# Side-chain changes in a minibinder for an HxlR-family regulator

The target is an HxlR-family DNA-binding transcriptional regulator from Methylobacterium.

Target sequence: MSACMGLLGGIWTPEIIWNLSEGPRRFSELRRATPAISAKVLSARLKDLEERGVLSRTVRPTTPPSVDYALTDLGQELIPAIRAIVEVGSKLHLRAKAEAARCAES

Starting binder sequence: SSFMEDFLDILRVLKKGDEKELSEEERKTVFKASYFLYKVFPGEGIFDDLREEFKKEGDEDAVKFVSEYEEELKKEAEAENQ

Backbone model:
């Protein structure tokens, strides 16, 4: 059952990490930031990332209790890697767009 | 832009082997970033997702390339630990 849920698993991991890059988030805030992810998938992914040491979970003493998710040191180390890939990909996209425009002679 | 789509685009260029589309520095940057991600998510995660997306496109050559790329990351990790 684990890896057979590939659509639910890895595709959202970098997105979750990216949204935690700006600071701690509550579950509802992550839901809002990643509306394509169901609550069930998001909950399972957060638990997996916590178990892997990528993020930490802190229960706040509110009424009712609330939970904050934050990147660990390991999780923070992933941000430069995710950003590097996004930046190179963005450059490729711009190069392809410029070449397409040139070929269309417009 | 989507992390996944950016990574797929990069992998398409790397598969082609066209040295002019990505600079040497960009290729090294992507490999280093991929290596770090591989170490955190070994055996599942991002590379499985990348293969699945290429499968949806019917691009079995790209699926094979992703596996070859991941194998190079694995070799790098094994060399570092020895």
């Amino acid at each position: 059952m684990s890896a057979c849920m590939g659509l639910l698993g890895g595709i959202w991991t970098p997105e979750i990490i990216w949204n935690l890059s700006e600071g701690p988030r509550r579950f509802s805030e992550l839901r809002r930031a990643t509306p394509a992810i169901s609550a069930k998938v998001l909950s399972a992914r957060l638990k997996d990332l916590e178990e892997r040491g990528v993020l930490s979970r802190t229960v706040r003493p509110t009424t009712p209790p609330s939970v904050d998710y934050a990147l660990t040191d390991l999780g923070q180390e992933l941000i430069p890697a995710i950003r590097a890939i996004v930046e190179v990909g963005s450059k490729l996209h711009l190069r392809a767009k410029a070449e397409a425009a040139r070929c269309a002679e417009s | 832009s989507s992390f996944m789509e950016d990574f797929l685009d990069i992998l398409r260029v790397l598969k082609k082997g066209d040295e002019k589309e990505l600079s040497e520095e960009e290729r090294k940057t992507v490999f280093k970033a991929s290596y770090f991600l591989y170490k955190v998510f070994p055996g599942e995660g991002i590379f499985d997702d990348l293969r699945e997306e290429f499968k949806k496109e019917g691009d079995e050559d790209a699926v094979k390339f992703v596996s070859e790329y991941e194998e190079e990351l694995k070799k790098e990790a094994e060399a570092e630990n020895q």

All structures and outcomes here are predicted by a model rather than measured, so real binding may differ.

## Trial 1

The starting design, the first reference, receives three changes: V to F at position 13, L to M at position 22 and I to V at position 46. Computed binding stays about level, and none is kept.

Binder positions 13 and 22 still rest against target L92, with the larger F13 also reaching target A96. The shorter binder V46 trades target P14 for G10 and I11. The changes may each be neutral, or may cancel out.

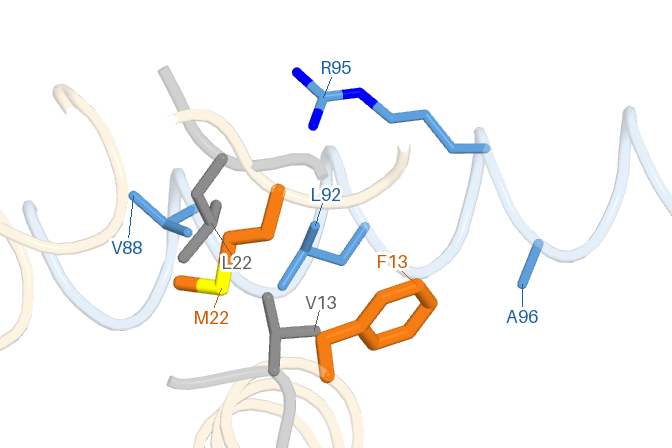
L to M at position 22 and V to F at position 13, with old side chains gray, new ones orange, and target V88, L92, R95 and A96 blue. Only one of the repeated predictions is pictured each time, with dashes for its possible hydrogen bonds; a bond that most other predictions lack is treated as absent in the text.

## Trial 2

Changing D to N at position 9, A to V at position 33 and F to I at position 36 makes computed binding go down.

Binder positions 9 and 33 keep their neighbors. The binder's F36 ring lies across target E77, L78 and A81, whereas I36 finds no lasting partner. Lost reach is a likely cause, although that change is not tested alone.

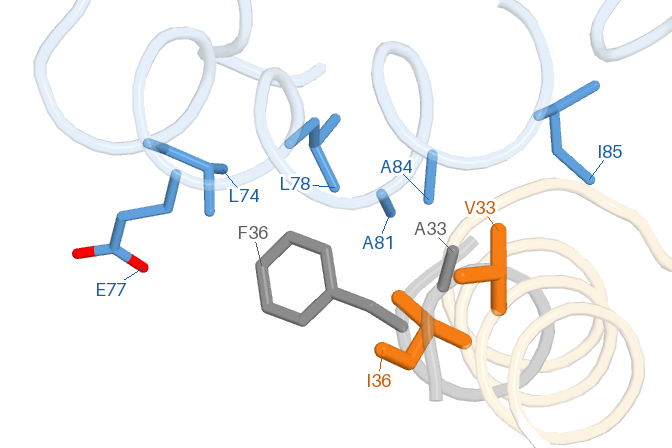
A to V at position 33 and F to I at position 36, near target E77, L78, A81 and I85.

## Trial 3

With I to F at position 10, the design outperforms the reference in silico and replaces it.

Binder I10 touches target I85, V88, G89 and L92, while F10 settles against V88 alone. Elsewhere, binder I46 and L50 gain contact with target I11, and binder E26 loses its salt bridge to target R95. The local contacts do not explain the improvement; the ring may help by shifting how the binder sits.

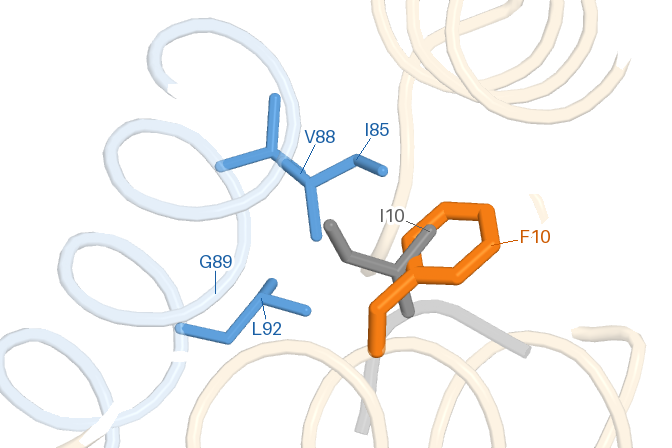
I to F at position 10, beside target I85, V88, G89 and L92.

## Trial 4

Next come L to I at position 22, E to T at position 26 and V to L at position 30. The variant underperforms in silico.

Neutral binder T26 cannot keep the glutamate's salt bridge to target K91. Binder L30 adds target I85 to its V88 contact, while binder F10 moves from V88 to I85 and binder L37 leaves target A81. Either the lost charge or the rearranged packing could be responsible.

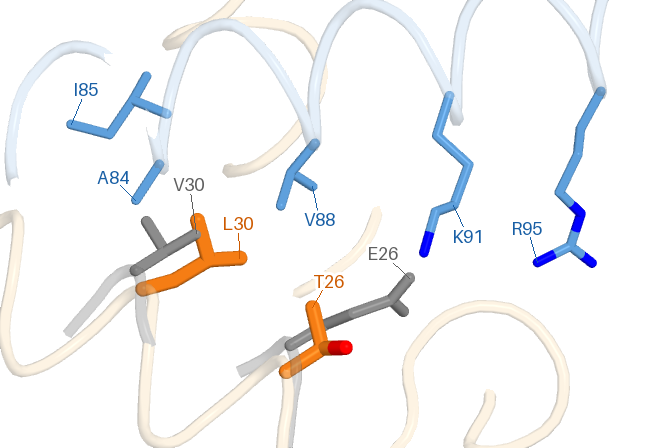
V to L at position 30 and E to T at position 26, with target I85, V88 and K91.

## Trial 5

Changing E to L at position 21 leaves computed binding essentially unchanged, and the reference stands.

This binder loop residue hydrogen-bonds to target R95 through its backbone, which probably explains why a different side chain is tolerated. Leucine adds packing against R95. Meanwhile, binder E26 switches its salt bridge from target K91 to R95, and binder F10 loses target V88.

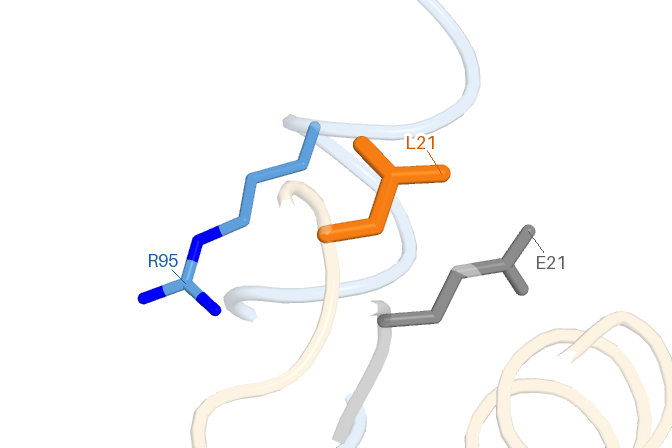
E to L at position 21, next to target R95.

## Trial 6

The only change is F to M at position 3, and computed binding goes down.

In the binder's first helix, F3 spans target I11, P14, E15, I82 and I85. Methionine keeps the backbone hydrogen bond to E15 and picks up target V86, but gives up packing against I11 and E15. Binder D49 and L50 also lose their links to target G10 and I11, respectively. A broad, rigid ring seems to suit this mostly hydrophobic patch better than a flexible chain.

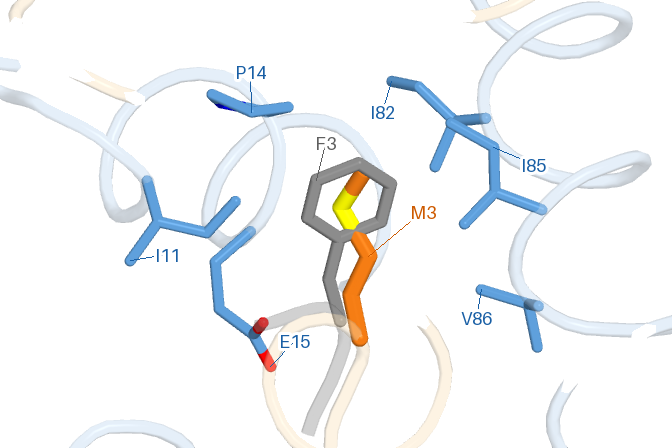
F to M at position 3, among target I11, P14, E15, I82 and I85.

## Trial 7

After a change of D to F at position 49, the design underperforms in silico.

From the binder's third helix, D49 hydrogen-bonds to the backbone of target G10 and I11. Phenylalanine still touches I11 but has no side-chain oxygen to accept those bonds, the likely source of the drop. Binder E44 also loses its salt bridge to target R45.

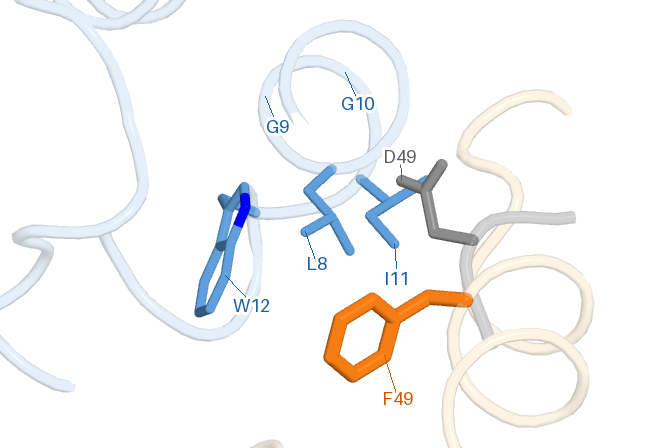
D to F at position 49, alongside target G9, G10 and I11.

## Trial 8

This trial combines S to E at position 2, A to M at position 33 and D to N at position 49. Computed binding goes down steeply.

The variant cannot be placed reliably, so only the old contacts offer clues. Binder A33 sits against target A81 and I85, where methionine may not fit, and binder E2 could repel target E15. Binder N49 also removes the charge facing the target's G10 and I11 backbone.

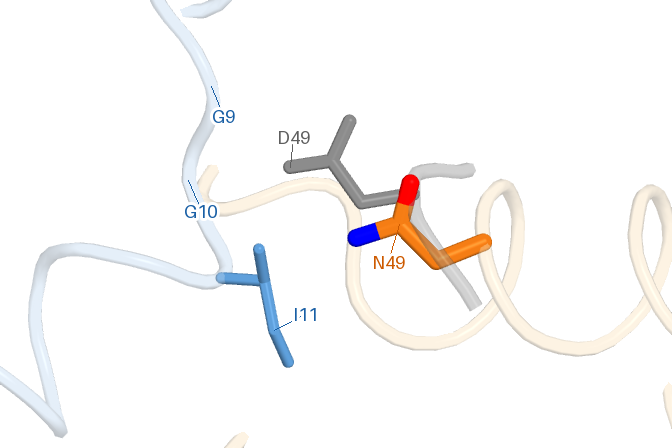
D to N at position 49, overlaid on the reference pose near target G9, G10 and I11.

## Trial 9

With M to A at position 4, E to R at position 26 and I to V at position 46, the design underperforms by a wide margin in silico.

Binder R26 puts a positive charge beside target K91, turning a salt bridge into probable repulsion. Binder A4 still touches target I11, and binder V46 loses target P14. That valine also appears in the neutral first trial, making the other changes likelier suspects.

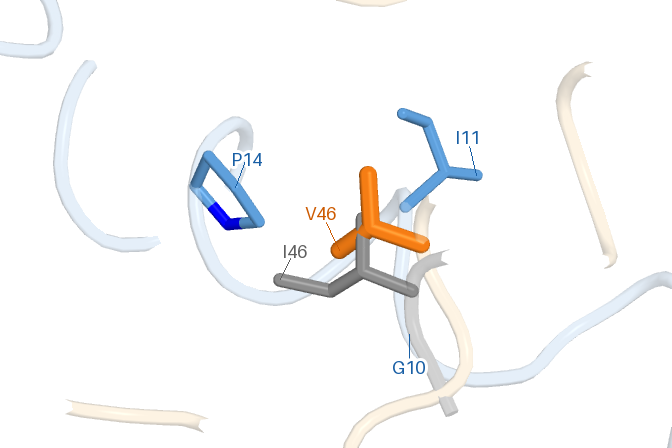
I to V at position 46, with target G10, I11 and P14.

## Trial 10

The changes are E to Y at position 26, T to L at position 29 and F to Y at position 41. Computed binding goes far down.

No dependable complex emerges. In the reference, binder F41 nestles among target T13, R52 and L78, where an added hydroxyl might lack room or a partner. Binder Y26 also lacks the charge that pairs with target K91.

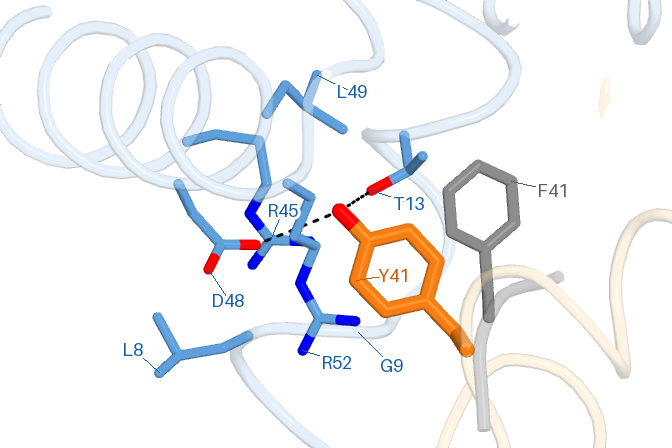
F to Y at position 41, near target T13, L49 and R52.

## Trial 11

Changing F to W at position 7, L to F at position 22 and F to Y at position 36 yields a design that greatly underperforms in silico.

Binder W7 retains target I85, binder Y36 retains target L78 and A81, and binder F22 meets target V88 and L92 more fully. These contacts do not explain the drop. Farther away, binder F41 loses target R52 and binder E44 loses its hydrogen bond to target T13, suggesting that added bulk unsettles the fit.

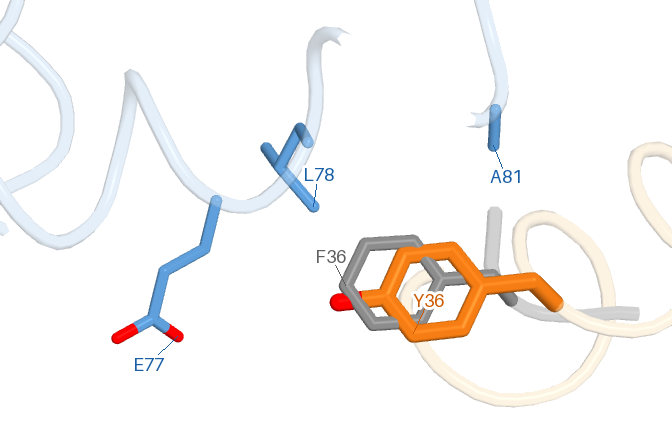
F to Y at position 36, beside target E77, L78 and A81.

## Trial 12

On its own, L to F at position 37 makes computed binding go down.

From the binder's second helix, leucine contacts target A81, while phenylalanine reaches target P14 instead. Both side chains are hydrophobic, so the difficulty is probably shape.

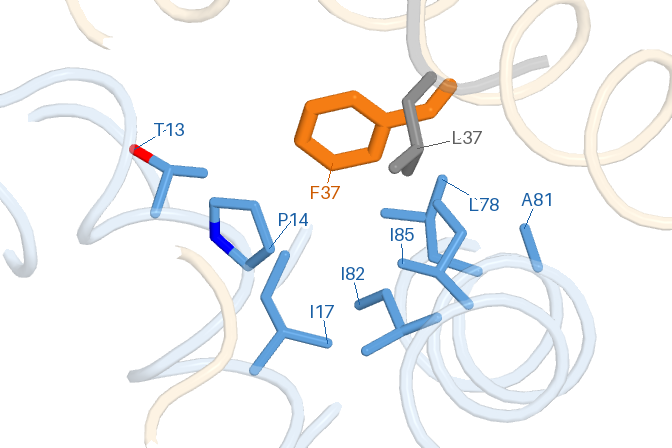
L to F at position 37, among target P14, L78, A81 and I82.

## Trial 13

Here D to L at position 6 and V to K at position 13 accompany L to F at position 37. The combination underperforms in silico.

Binder L6 keeps target V86 and G89, while binder K13 only grazes target L92, where valine rests firmly. Binder F37 now spreads over target P14, L78, A81 and I82. Since that change is unfavorable alone, it may explain this result despite its broader contact.

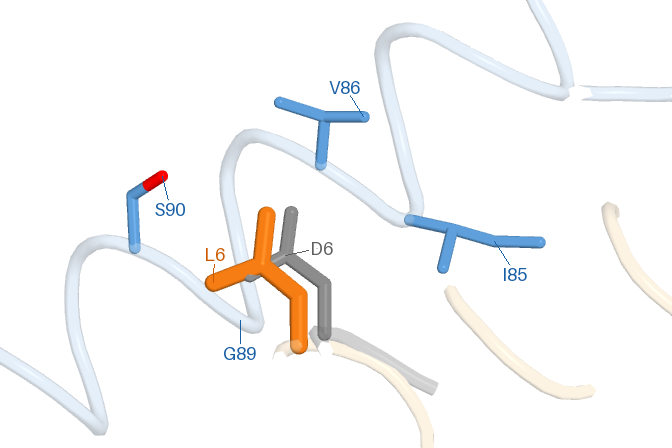
D to L at position 6, near target V86 and G89.

## Trial 14

The binder takes A to L at position 33, E to T at position 44 and I to T at position 46. Computed binding goes down sharply.

Its placement becomes uncertain. In the reference, binder E44 forms salt bridges with target R45 and R52, which threonine cannot replace. Binder T46 offers less hydrophobic surface to target I11 and P14, and binder L33 may crowd target A81 and I85.

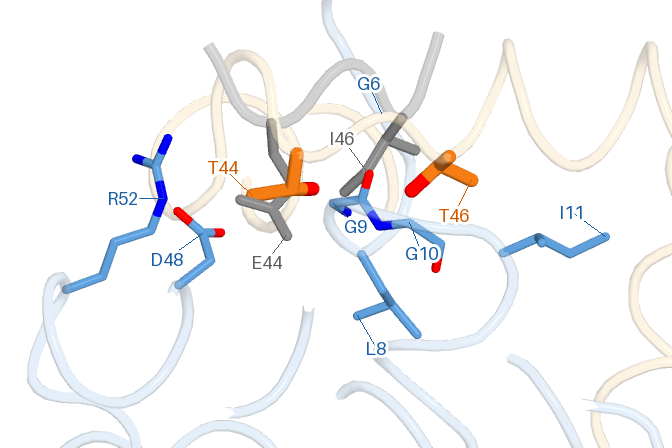
E to T at position 44 and I to T at position 46, with target G10, I11 and R52.

## Trial 15

Carrying F to V at position 3, L to E at position 22 and F to M at position 41, this variant underperforms heavily in silico.

The model finds no convincing arrangement. The binder loses the F3 ring against target P14 and I82 and the F41 ring against target T13 and L78, and gains a charge near hydrophobic target V88 and L92. Any of these could contribute.

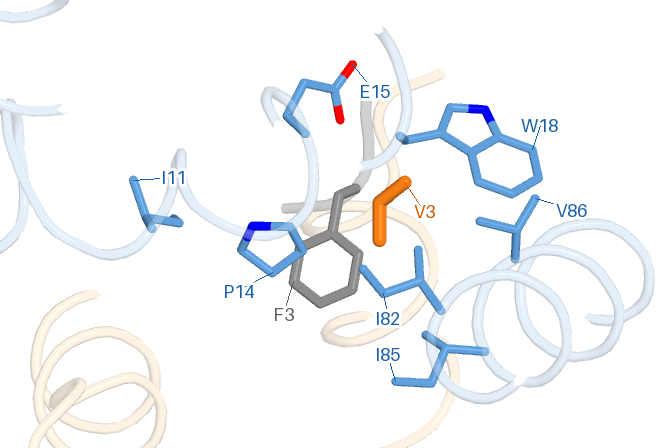
F to V at position 3, among target I11, P14, I82 and I85.

## Trial 16

Combining L to E at position 22, F to W at position 41 and G to W at position 43 sends computed binding far down.

The new contacts cannot be read with confidence. Binder W41 may be too large for the space by target T13, R52 and L78. Binder G43 has no consistent target partner, but its flexibility may let the loop turn. The charge on binder E22 is another possible cause.

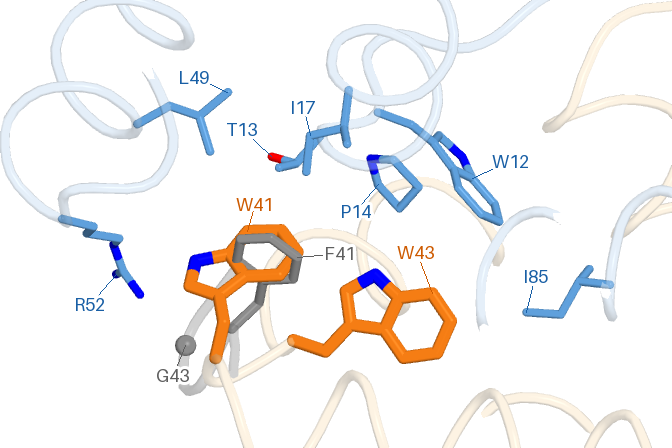
F to W at position 41 and G to W at position 43, near target T13, P14, L49 and R52.

## Trial 17

This variant has F to Y at position 3, V to I at position 30 and E to L at position 44. In silico, it underperforms severely.

Without a trustworthy pose, explanations are tentative. Binder Y3 would bring a hydroxyl toward target P14, I82 and I85, and binder I30 adds bulk by target V88. Binder L44 cannot make the glutamate's polar contacts with target T13, R45 and R52.

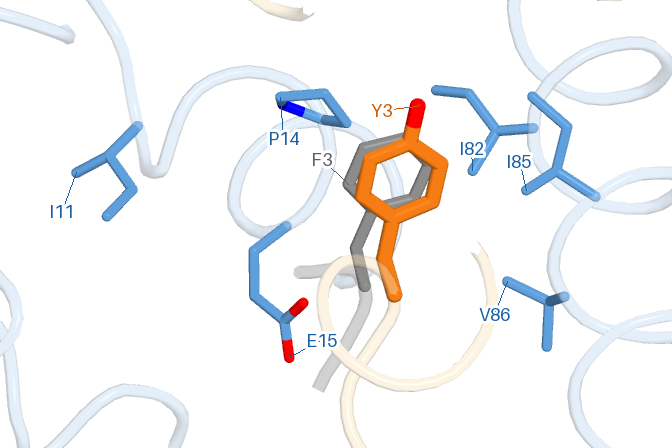
F to Y at position 3, with target P14, E15, I82 and I85.

## Trial 18

The changes are D to A at position 6, D to R at position 9 and E to Q at position 53. Computed binding goes up, and all are kept.

Binder D9 only brushes the target, whereas the longer R9 lies against target L92 and H93 and hydrogen-bonds to H93. Binder A6 retains target V86 but not G89, and position 53 still has no regular target partner. Elsewhere, binder M4 gains a backbone hydrogen bond to target E15, and binder E44 no longer sits near the like-charged target D48. Arginine is a plausible contributor, but no variant isolates it.

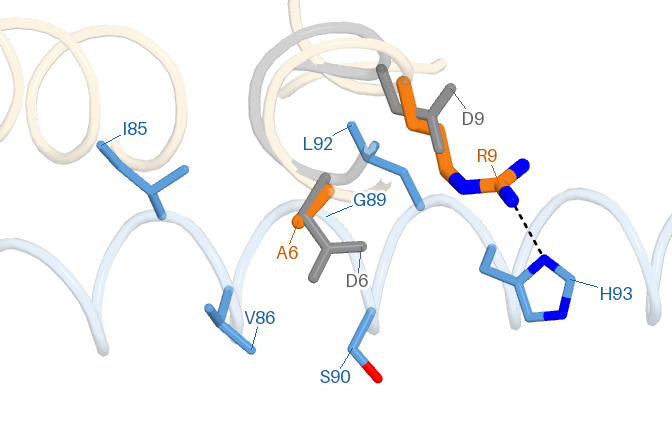
D to A at position 6 and D to R at position 9, beside target V86, G89, L92 and H93.

## The resulting design

The best design carries the changes from trials 3 and 18, giving binder A6, R9, F10 and Q53. It far outperforms the start in silico, with a confidently predicted interface.

Final binder sequence: SSFMEAFLRFLRVLKKGDEKELSEEERKTVFKASYFLYKVFPGEGIFDDLREQFKKEGDEDAVKFVSEYEEELKKEAEAENQ

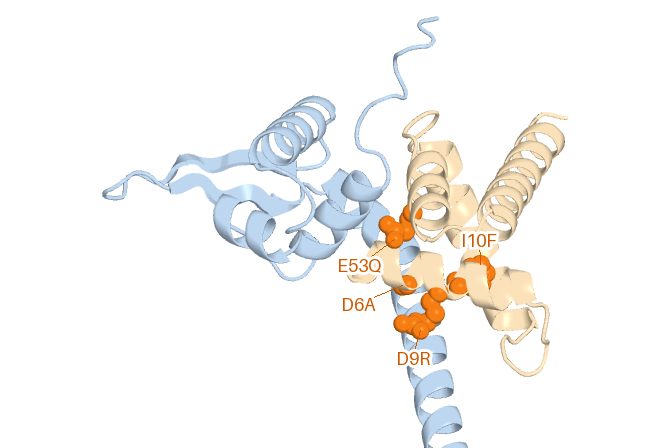
The whole final complex, with the target pale blue, the binder pale orange and side chains that differ from the start as orange spheres.

## What this target wants

The predictions favor a closely fitted hydrophobic face. Phenylalanine is preferred at binder position 3, between target P14, I82 and I85, and at position 10, near target L92. Leucine is preferred to phenylalanine at position 37. Combined changes also suggest keeping binder A33 small against target A81 and I85, and retaining the F36 and F41 rings by target L78.

Around that face, the predictions favor specific polar partners: binder D49 for the target backbone at I11 and, less certainly, binder E44 for target T13 and R52, binder E26 for target K91 or R95, and binder R9 for target H93.

They argue against removing those acidic groups, placing a positive charge beside target K91, or adding bulk or hydroxyls to the existing rings. Extra contacts alone do not reliably raise computed binding.